Side-chain substitutions in a nanobody designed against a polyketide cyclase

The target, a polyketide cyclase from Gammaproteobacteria: MWQANFQTTTDVPAENLYRAITDFNAWNKWDRGIEHTRLIGDAKAGGKFILKPKGGPAVKITIEKMWPYEVIDVAHLPLAKMRTVHKYVRVGDTTHIHMELQIWGLLGFLWRKIIGENQIKEAAEQTKAFVDYARVI

The starting nanobody: QVQLQESGGGLVQAGGSLRLSCAASGSIASALSMTWYRQAPGKQREWVATMIRDGRTRYASSVEGRFTLSRDNAKNTVYLQMNSLKPEDTAVYYCNLFKGSSDYWGQGTQVTVSS

This is the structural model for those sequences.
Amino acid sequence: MWQANFQTTTDVPAENLYRAITDFNAWNKWDRGIEHTRLIGDAKAGGKFILKPKGGPAVKITIEKMWPYEVIDVAHLPLAKMRTVHKYVRVGDTTHIHMELQIWGLLGFLWRKIIGENQIKEAAEQTKAFVDYARVI
Amino acid sequence: QVQLQESGGGLVQAGGSLRLSCAASGSIASALSMTWYRQAPGKQREWVATMIRDGRTRYASSVEGRFTLSRDNAKNTVYLQMNSLKPEDTAVYYCNLFKGSSDYWGQGTQVTVSS
């Protein structure tokens, strides 16, 4: 299992961040690497959505946890899983943003190189885009 | 590499209006967000307004109803229309353009509102 973390802070309320991340039909609005997302059924723990990245095949994602203010999703990759934790914690007038990425499975080392390391490298820029979007909606 | 230049600041009496411009040397159509911040002497930088790519906007509660954020993609320019100005709006105003991999800032323009 490979694991990596990213943390930052923002003045945007945890409630706004949570509302944005749980709109599973709108992830392309803040992530430029995503062509579209589509929720299957209800947005809840055990639910699923499809994520179509630009330049790659669609991926099915399971919502493992959805509890204010935390979402855990699991992407089903060829011979691997990628689990992402999105957690928002209000501390006074600031919100702490925690992201954790885990990759495991027979080809886990491969998907670490293809996806995982790039996601951590770009986490600050991706998080800024997400925060700016969440601030507005 | 995009360069940003703010303009339109100056001295105005309370109740007056100013329009700030942020001219970009490159395209703003692909920007993920366009934001104005301000910083008064001795204070932390304060968020003022943000527009996201689809044109939706949001404003700080202290300026909502008085300030309007807009853009002209053909001129690569972002605008902040400031009406009903108050002495509390006195600050250096900064334009920010975020294109996903790059974060661009202008040098700022001074706005001074006299009572």

The site is mostly helical. Target residues E125, K128, A129, D132, Y133, R135 and V136 form a strip of charged and hydrophobic side chains, with R32 on a nearby loop. The binder meets this surface with its three CDR loops and with framework residue W47, which rests against target R135. Numbering runs sequentially along each chain and follows no antibody scheme.

All structures and binding effects described here are computed rather than measured. Each round makes one substitution in the running best, which at first is the starting nanobody.

Round 1. G100D puts an acid in CDR3, where the glycine only grazes target E125. The substitution is predicted to reduce affinity for the target, and it is dropped. The variant has no reliable bound structure to inspect. A carboxylate may be unwelcome near a glutamate, or the loop may need the backbone freedom of glycine.

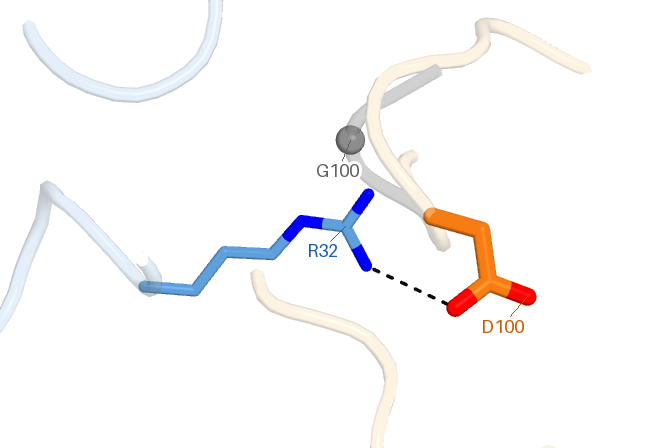
G100D is shown near target R32, with the old side chain gray, the new one orange and target residues blue, as in every close-up. Only one of the repeated predictions is pictured each time, with dashes for its possible hydrogen bonds; a bond that most other predictions lack is treated as absent in the text.

Round 2. R56N shortens a CDR2 arginine that lightly touches target Y133, V136 and I137. The variant is likely a looser binder than the running best, by the prediction, so R56 stays. No dependable pose emerges. The reach or charge of arginine may matter more than its faint contacts suggest.

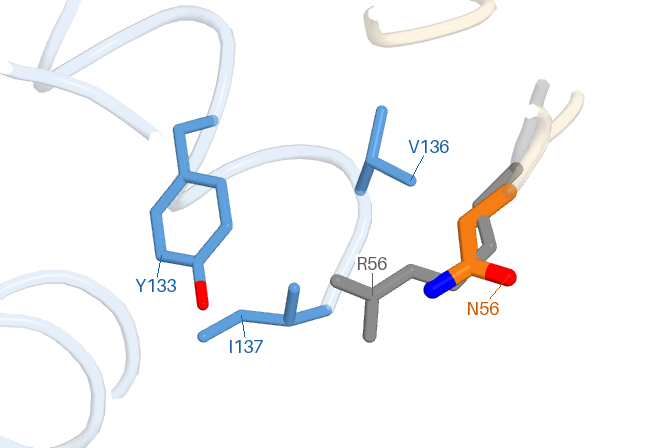
R56N is shown with target Y133, V136 and I137.

Round 3. R56W replaces the same arginine, at the edge of those three largely hydrophobic target residues, with a broad aromatic ring. The calculations indicate that it strongly disfavors complex formation, and it is discarded. The binder's placement is again uncertain. Since a small polar residue and a large aromatic one both lose ground, the position may depend on a long, flexible cation.

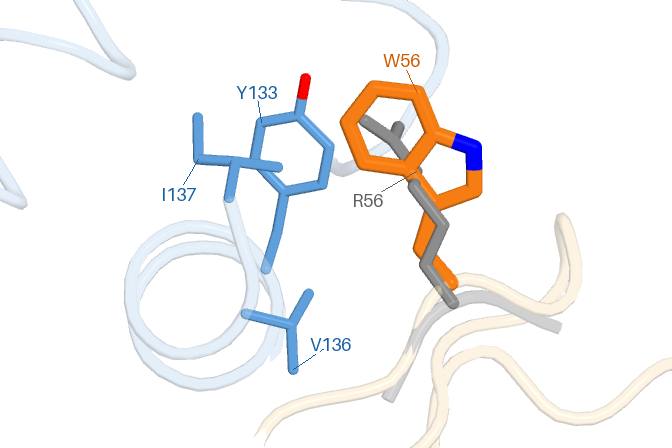
R56W is shown alongside target Y133, V136 and I137.

Round 4. S33G removes a CDR1 side chain that packs against target D132 and hydrogen-bonds to it. If it is introduced, the predicted result is a large impairment of binding, so the serine is kept. The variant cannot be placed with confidence. Serine's hydroxyl is a compact partner for a carboxylate, and losing it is the likely cost, although glycine could also loosen the loop.

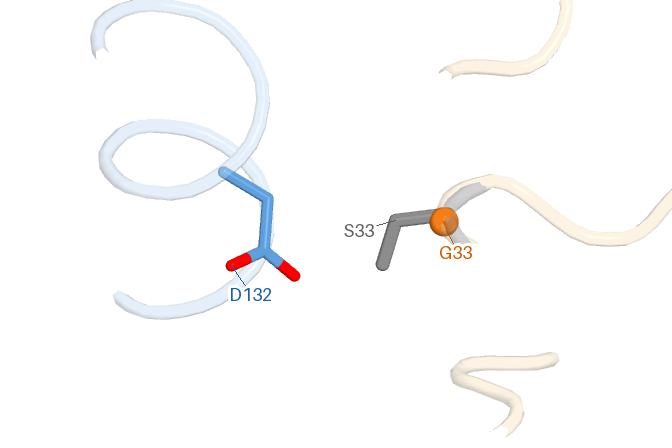
S33G is shown with target D132, the variant laid onto the earlier design's pose.

Round 5. R58K exchanges one cation for another in CDR2. The arginine lies against target R135 and V136 and hydrogen-bonds to the backbone of R135. The change yields a binder predicted to be about equivalent to the running best, and it is not adopted. Lysine keeps the packing on both residues but lacks the hydrogen bond, which suggests that the long aliphatic stem does the useful work.

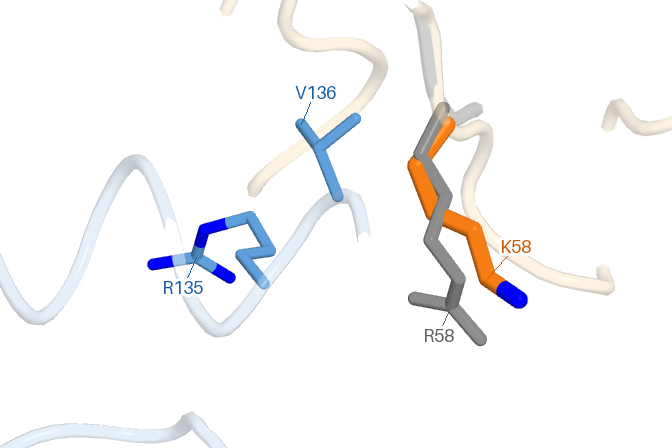
R58K is shown with target R135 and V136.

Round 6. T50M lengthens a CDR2 residue that packs against target V136. With it in place, the binder is predicted to underperform the running best by a wide margin, and T50 remains. There is no trustworthy pose. Methionine is a reasonable partner for valine in general, but here it may lack room, or the threonine hydroxyl may be missed.

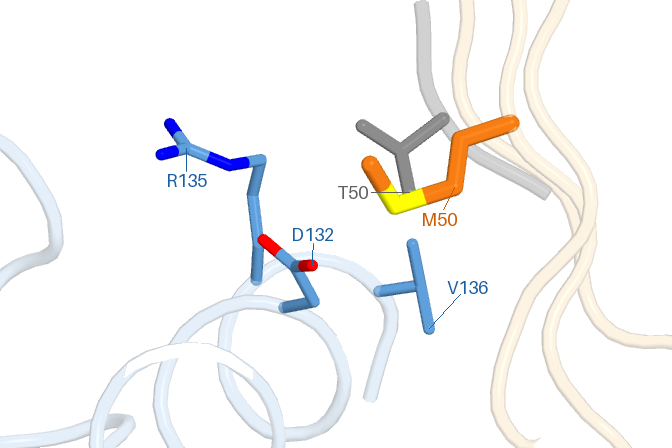
T50M is shown with target D132, R135 and V136.

Round 7. T50V keeps the branched shape of the threonine beside target V136 and turns its hydroxyl into a methyl group. The substitution greatly reduces predicted affinity and is set aside. It also leaves the complex without a convincing structure. Bulk alone cannot explain both results at this position, so the hydroxyl probably matters, perhaps within the binder itself, since it shows no hydrogen bond to the target.

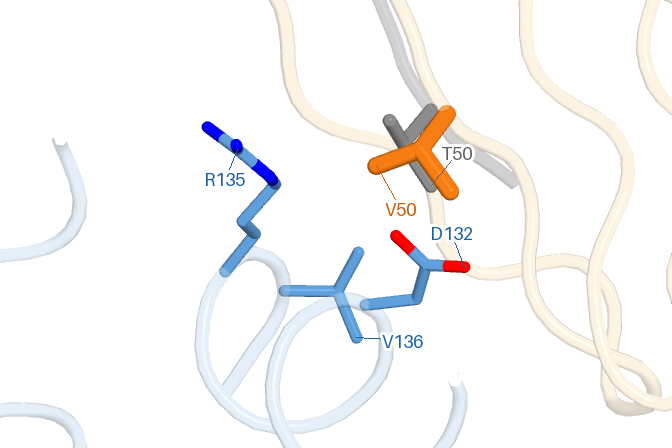
T50V is shown next to target D132, R135 and V136.

Round 8. F98W enlarges a CDR3 ring that lies across target E125, K128 and A129. The variant is expected to bind far more loosely than the running best, and it goes no further. No bound arrangement is well supported. A plausible reading is that the larger indole cannot be accommodated against this face of the helix.

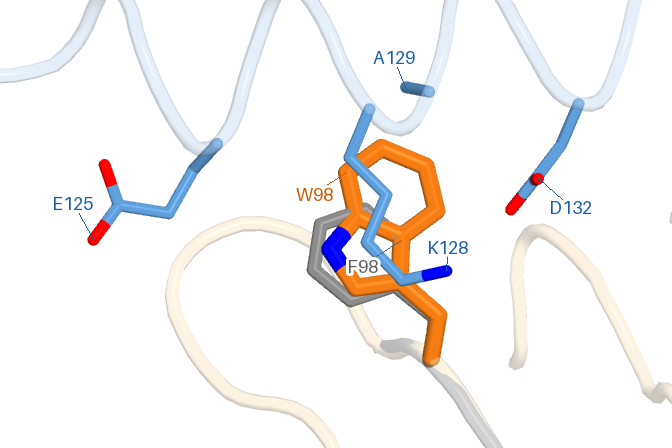
F98W is shown with target E125, K128, A129 and D132, the variant laid onto the earlier design's pose.

Round 9. K99W replaces a CDR3 lysine whose backbone hydrogen-bonds to target R32. The calculations indicate that it strongly favors complex formation, and this variant becomes the running best. The hydrogen bond is gone and the tryptophan only brushes R32, so the contacts do not explain the gain. Removing a positive charge near an arginine may help, as may offering that arginine an aromatic face.

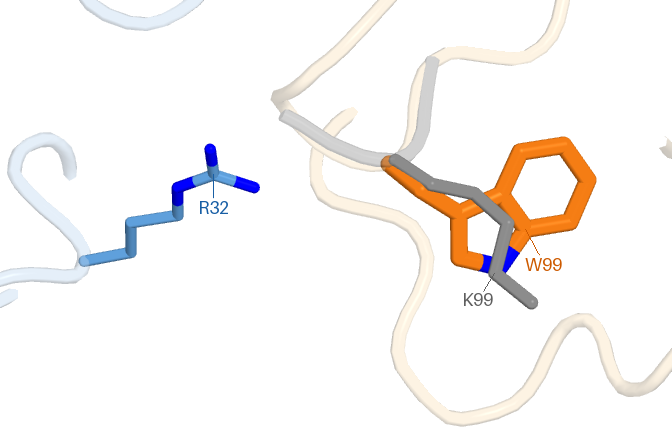
K99W is shown with target R32.

Round 10. S101G, made on the design carrying K99W, strips the side chain from a CDR3 serine that just reaches target E125. The predicted verdict is a large impairment, and S101 is retained. The variant has no reliable pose, and so faint a contact hardly accounts for the loss. A second glycine directly after G100 may leave the loop too flexible.

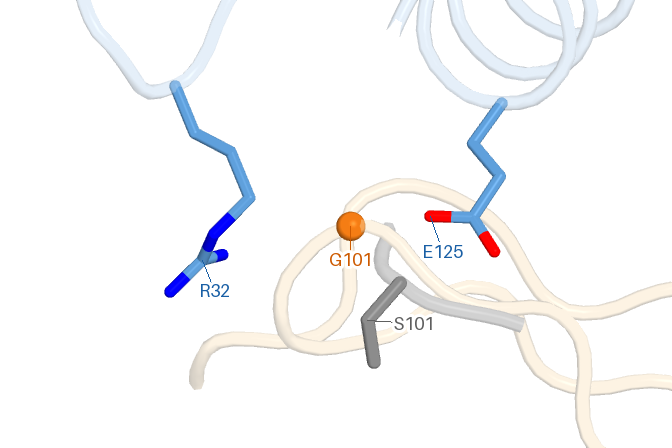
S101G is shown with target R32 and E125.

Round 11. F98T puts a small, branched, polar residue in place of the ring that rests on target E125, K128 and A129. Applied to the running best, it yields a much tighter binder in the prediction and is carried forward with K99W. The threonine packs only on A129, but CDR1 gains contacts: binder S30 hydrogen-bonds to target R32 through both backbone and side chain, and binder L32 packs on target W30. A smaller residue at 98 probably lets the binder settle more closely, which also fits the loss with tryptophan in round 8.

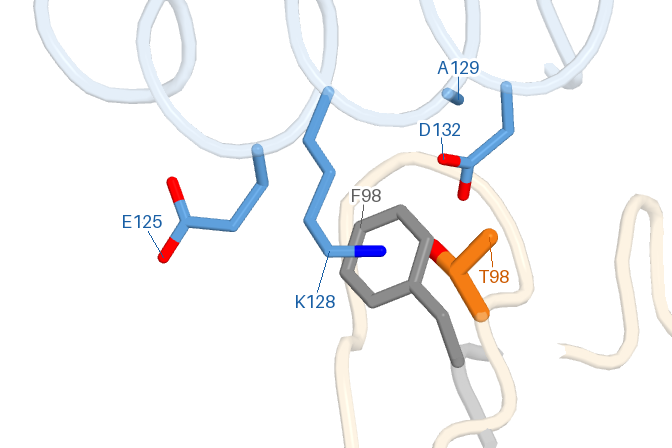
F98T is shown with target E125, K128, A129 and D132.

Round 12. G100D is tried again, now on K99W+F98T, where the glycine skims target E125, Q126 and A129. With it in place, the binder is predicted to underperform the running best, so the glycine stays. The aspartate packs on target R32 but also sits close to target D31, another acid. Repulsion from the acidic surroundings, or lost backbone freedom, would fit the result on both backgrounds.

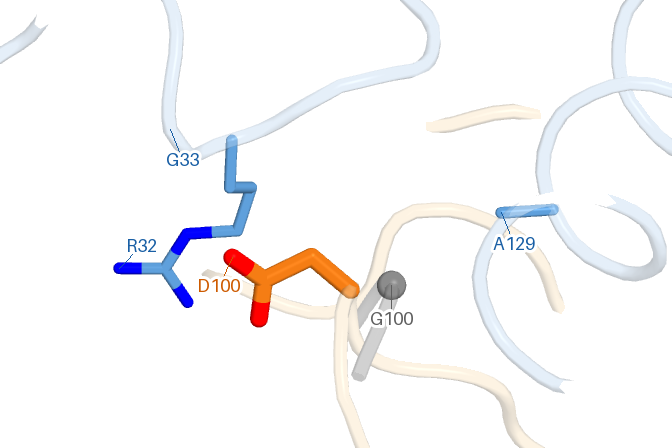
G100D is shown with target R32, G33 and A129.

Round 13. T57N alters a CDR2 threonine in marginal contact with target V136. The substitution reduces predicted affinity and is not kept. Asparagine touches V136 just as lightly, while binder S30, over in CDR1, loses its side-chain hydrogen bond to target R32. The local contacts offer no explanation, though the branched threonine may help hold CDR2 in shape.

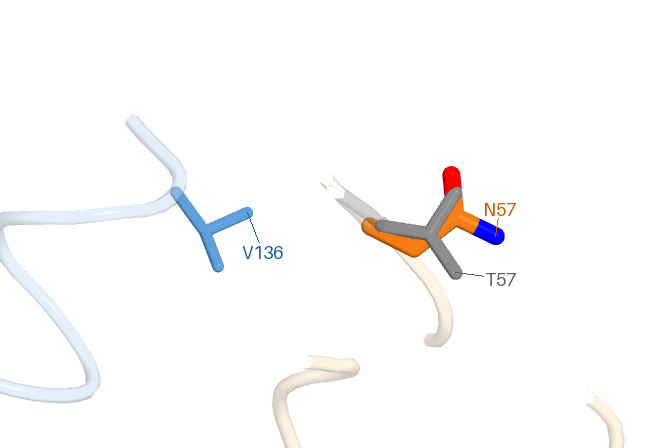
T57N is shown with target V136.

Round 14. S30Q lengthens the CDR1 serine that hydrogen-bonds to target R32 through its backbone and side chain. The variant is computed to be roughly on par with the running best, which stays unchanged. Glutamine makes no lasting contact with the target, but the backbone of binder W99 picks up a hydrogen bond to R32. The arginine seems able to change partners at little cost.

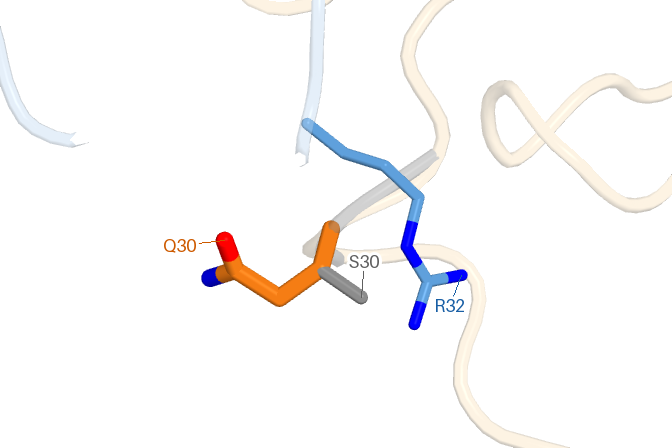
S30Q is shown with target R32.

Round 15. L32V shortens the CDR1 leucine that packs on target W30. The calculations indicate that it is about neutral toward complex formation, and the leucine is kept. Valine packs on target W30, R32 and A129, while binder S30 loses its side-chain hydrogen bond to R32. These changes may offset each other, and either aliphatic residue appears to suit the spot.

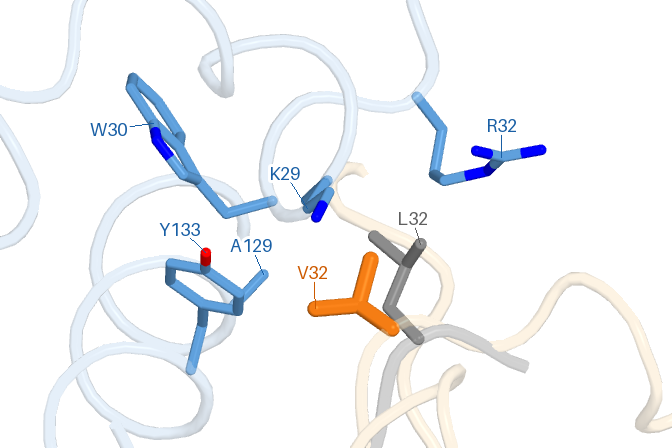
L32V is shown with target K29, W30, R32, A129 and Y133.

Round 16. N96Q adds one methylene to a CDR3 asparagine that hydrogen-bonds to target K128. If it is introduced, binding is predicted to be greatly impaired, so N96 stays. Glutamine keeps that bond, and new ones form from binder Y37 to target K128, and from the backbones of binder W99 and G100 to target R32 and the Q126 backbone, respectively. Meanwhile, binder S30 loses its side-chain bond to R32, and binder S101 stops packing on target E122. The longer amide may push CDR3 into a poorer fit, a reminder that extra hydrogen bonds need not make a better design.

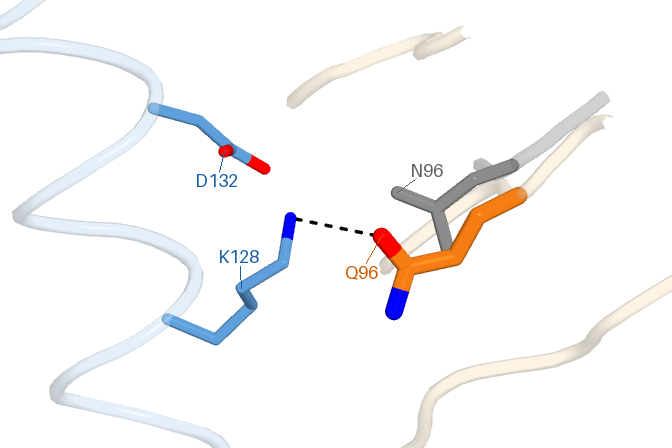
N96Q is shown with target K128 and D132.

The best design overall is K99W+F98T, which has a confidently modelled interface and is predicted to bind far better than the starting nanobody.

Its sequence: QVQLQESGGGLVQAGGSLRLSCAASGSIASALSMTWYRQAPGKQREWVATMIRDGRTRYASSVEGRFTLSRDNAKNTVYLQMNSLKPEDTAVYYCNLTWGSSDYWGQGTQVTVSS

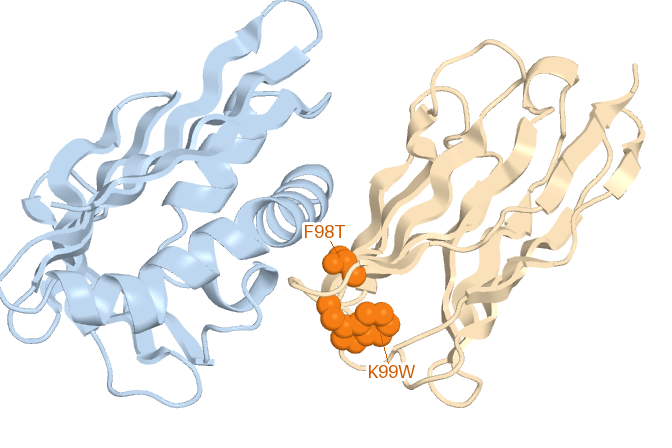
The whole final complex is shown with the target pale blue, the binder pale orange and the side chains that differ from the start, T98 and W99, as orange spheres.

For this target, the predictions favor a compact CDR3 residue against the helix and an aromatic one beside the arginine loop: binder T98 on target A129, and binder W99 on target R32. They also favor short polar partners for the helix's charges, with binder S33 at target D132 and binder N96 at target K128. Binder D103 adds a salt bridge to K128, although that position is untested.

Around target Y133, R135 and V136, the modelled interface rests on binder W47, T50, I52 and R58. Threonine is preferred at 50, and either long cation serves at 58. Binder R56, T57, G100 and S101 are worth keeping, even though their contacts look modest. There is more latitude at binder position 32, where leucine or valine covers target W30, and at 30, where serine and glutamine fare alike.

The predictions argue against a large ring at binder position 98, an aspartate at 100, a longer amide at 96, a nonpolar replacement at 50, asparagine or tryptophan at 56, asparagine at 57, and glycine in place of the serines at 33 and 101.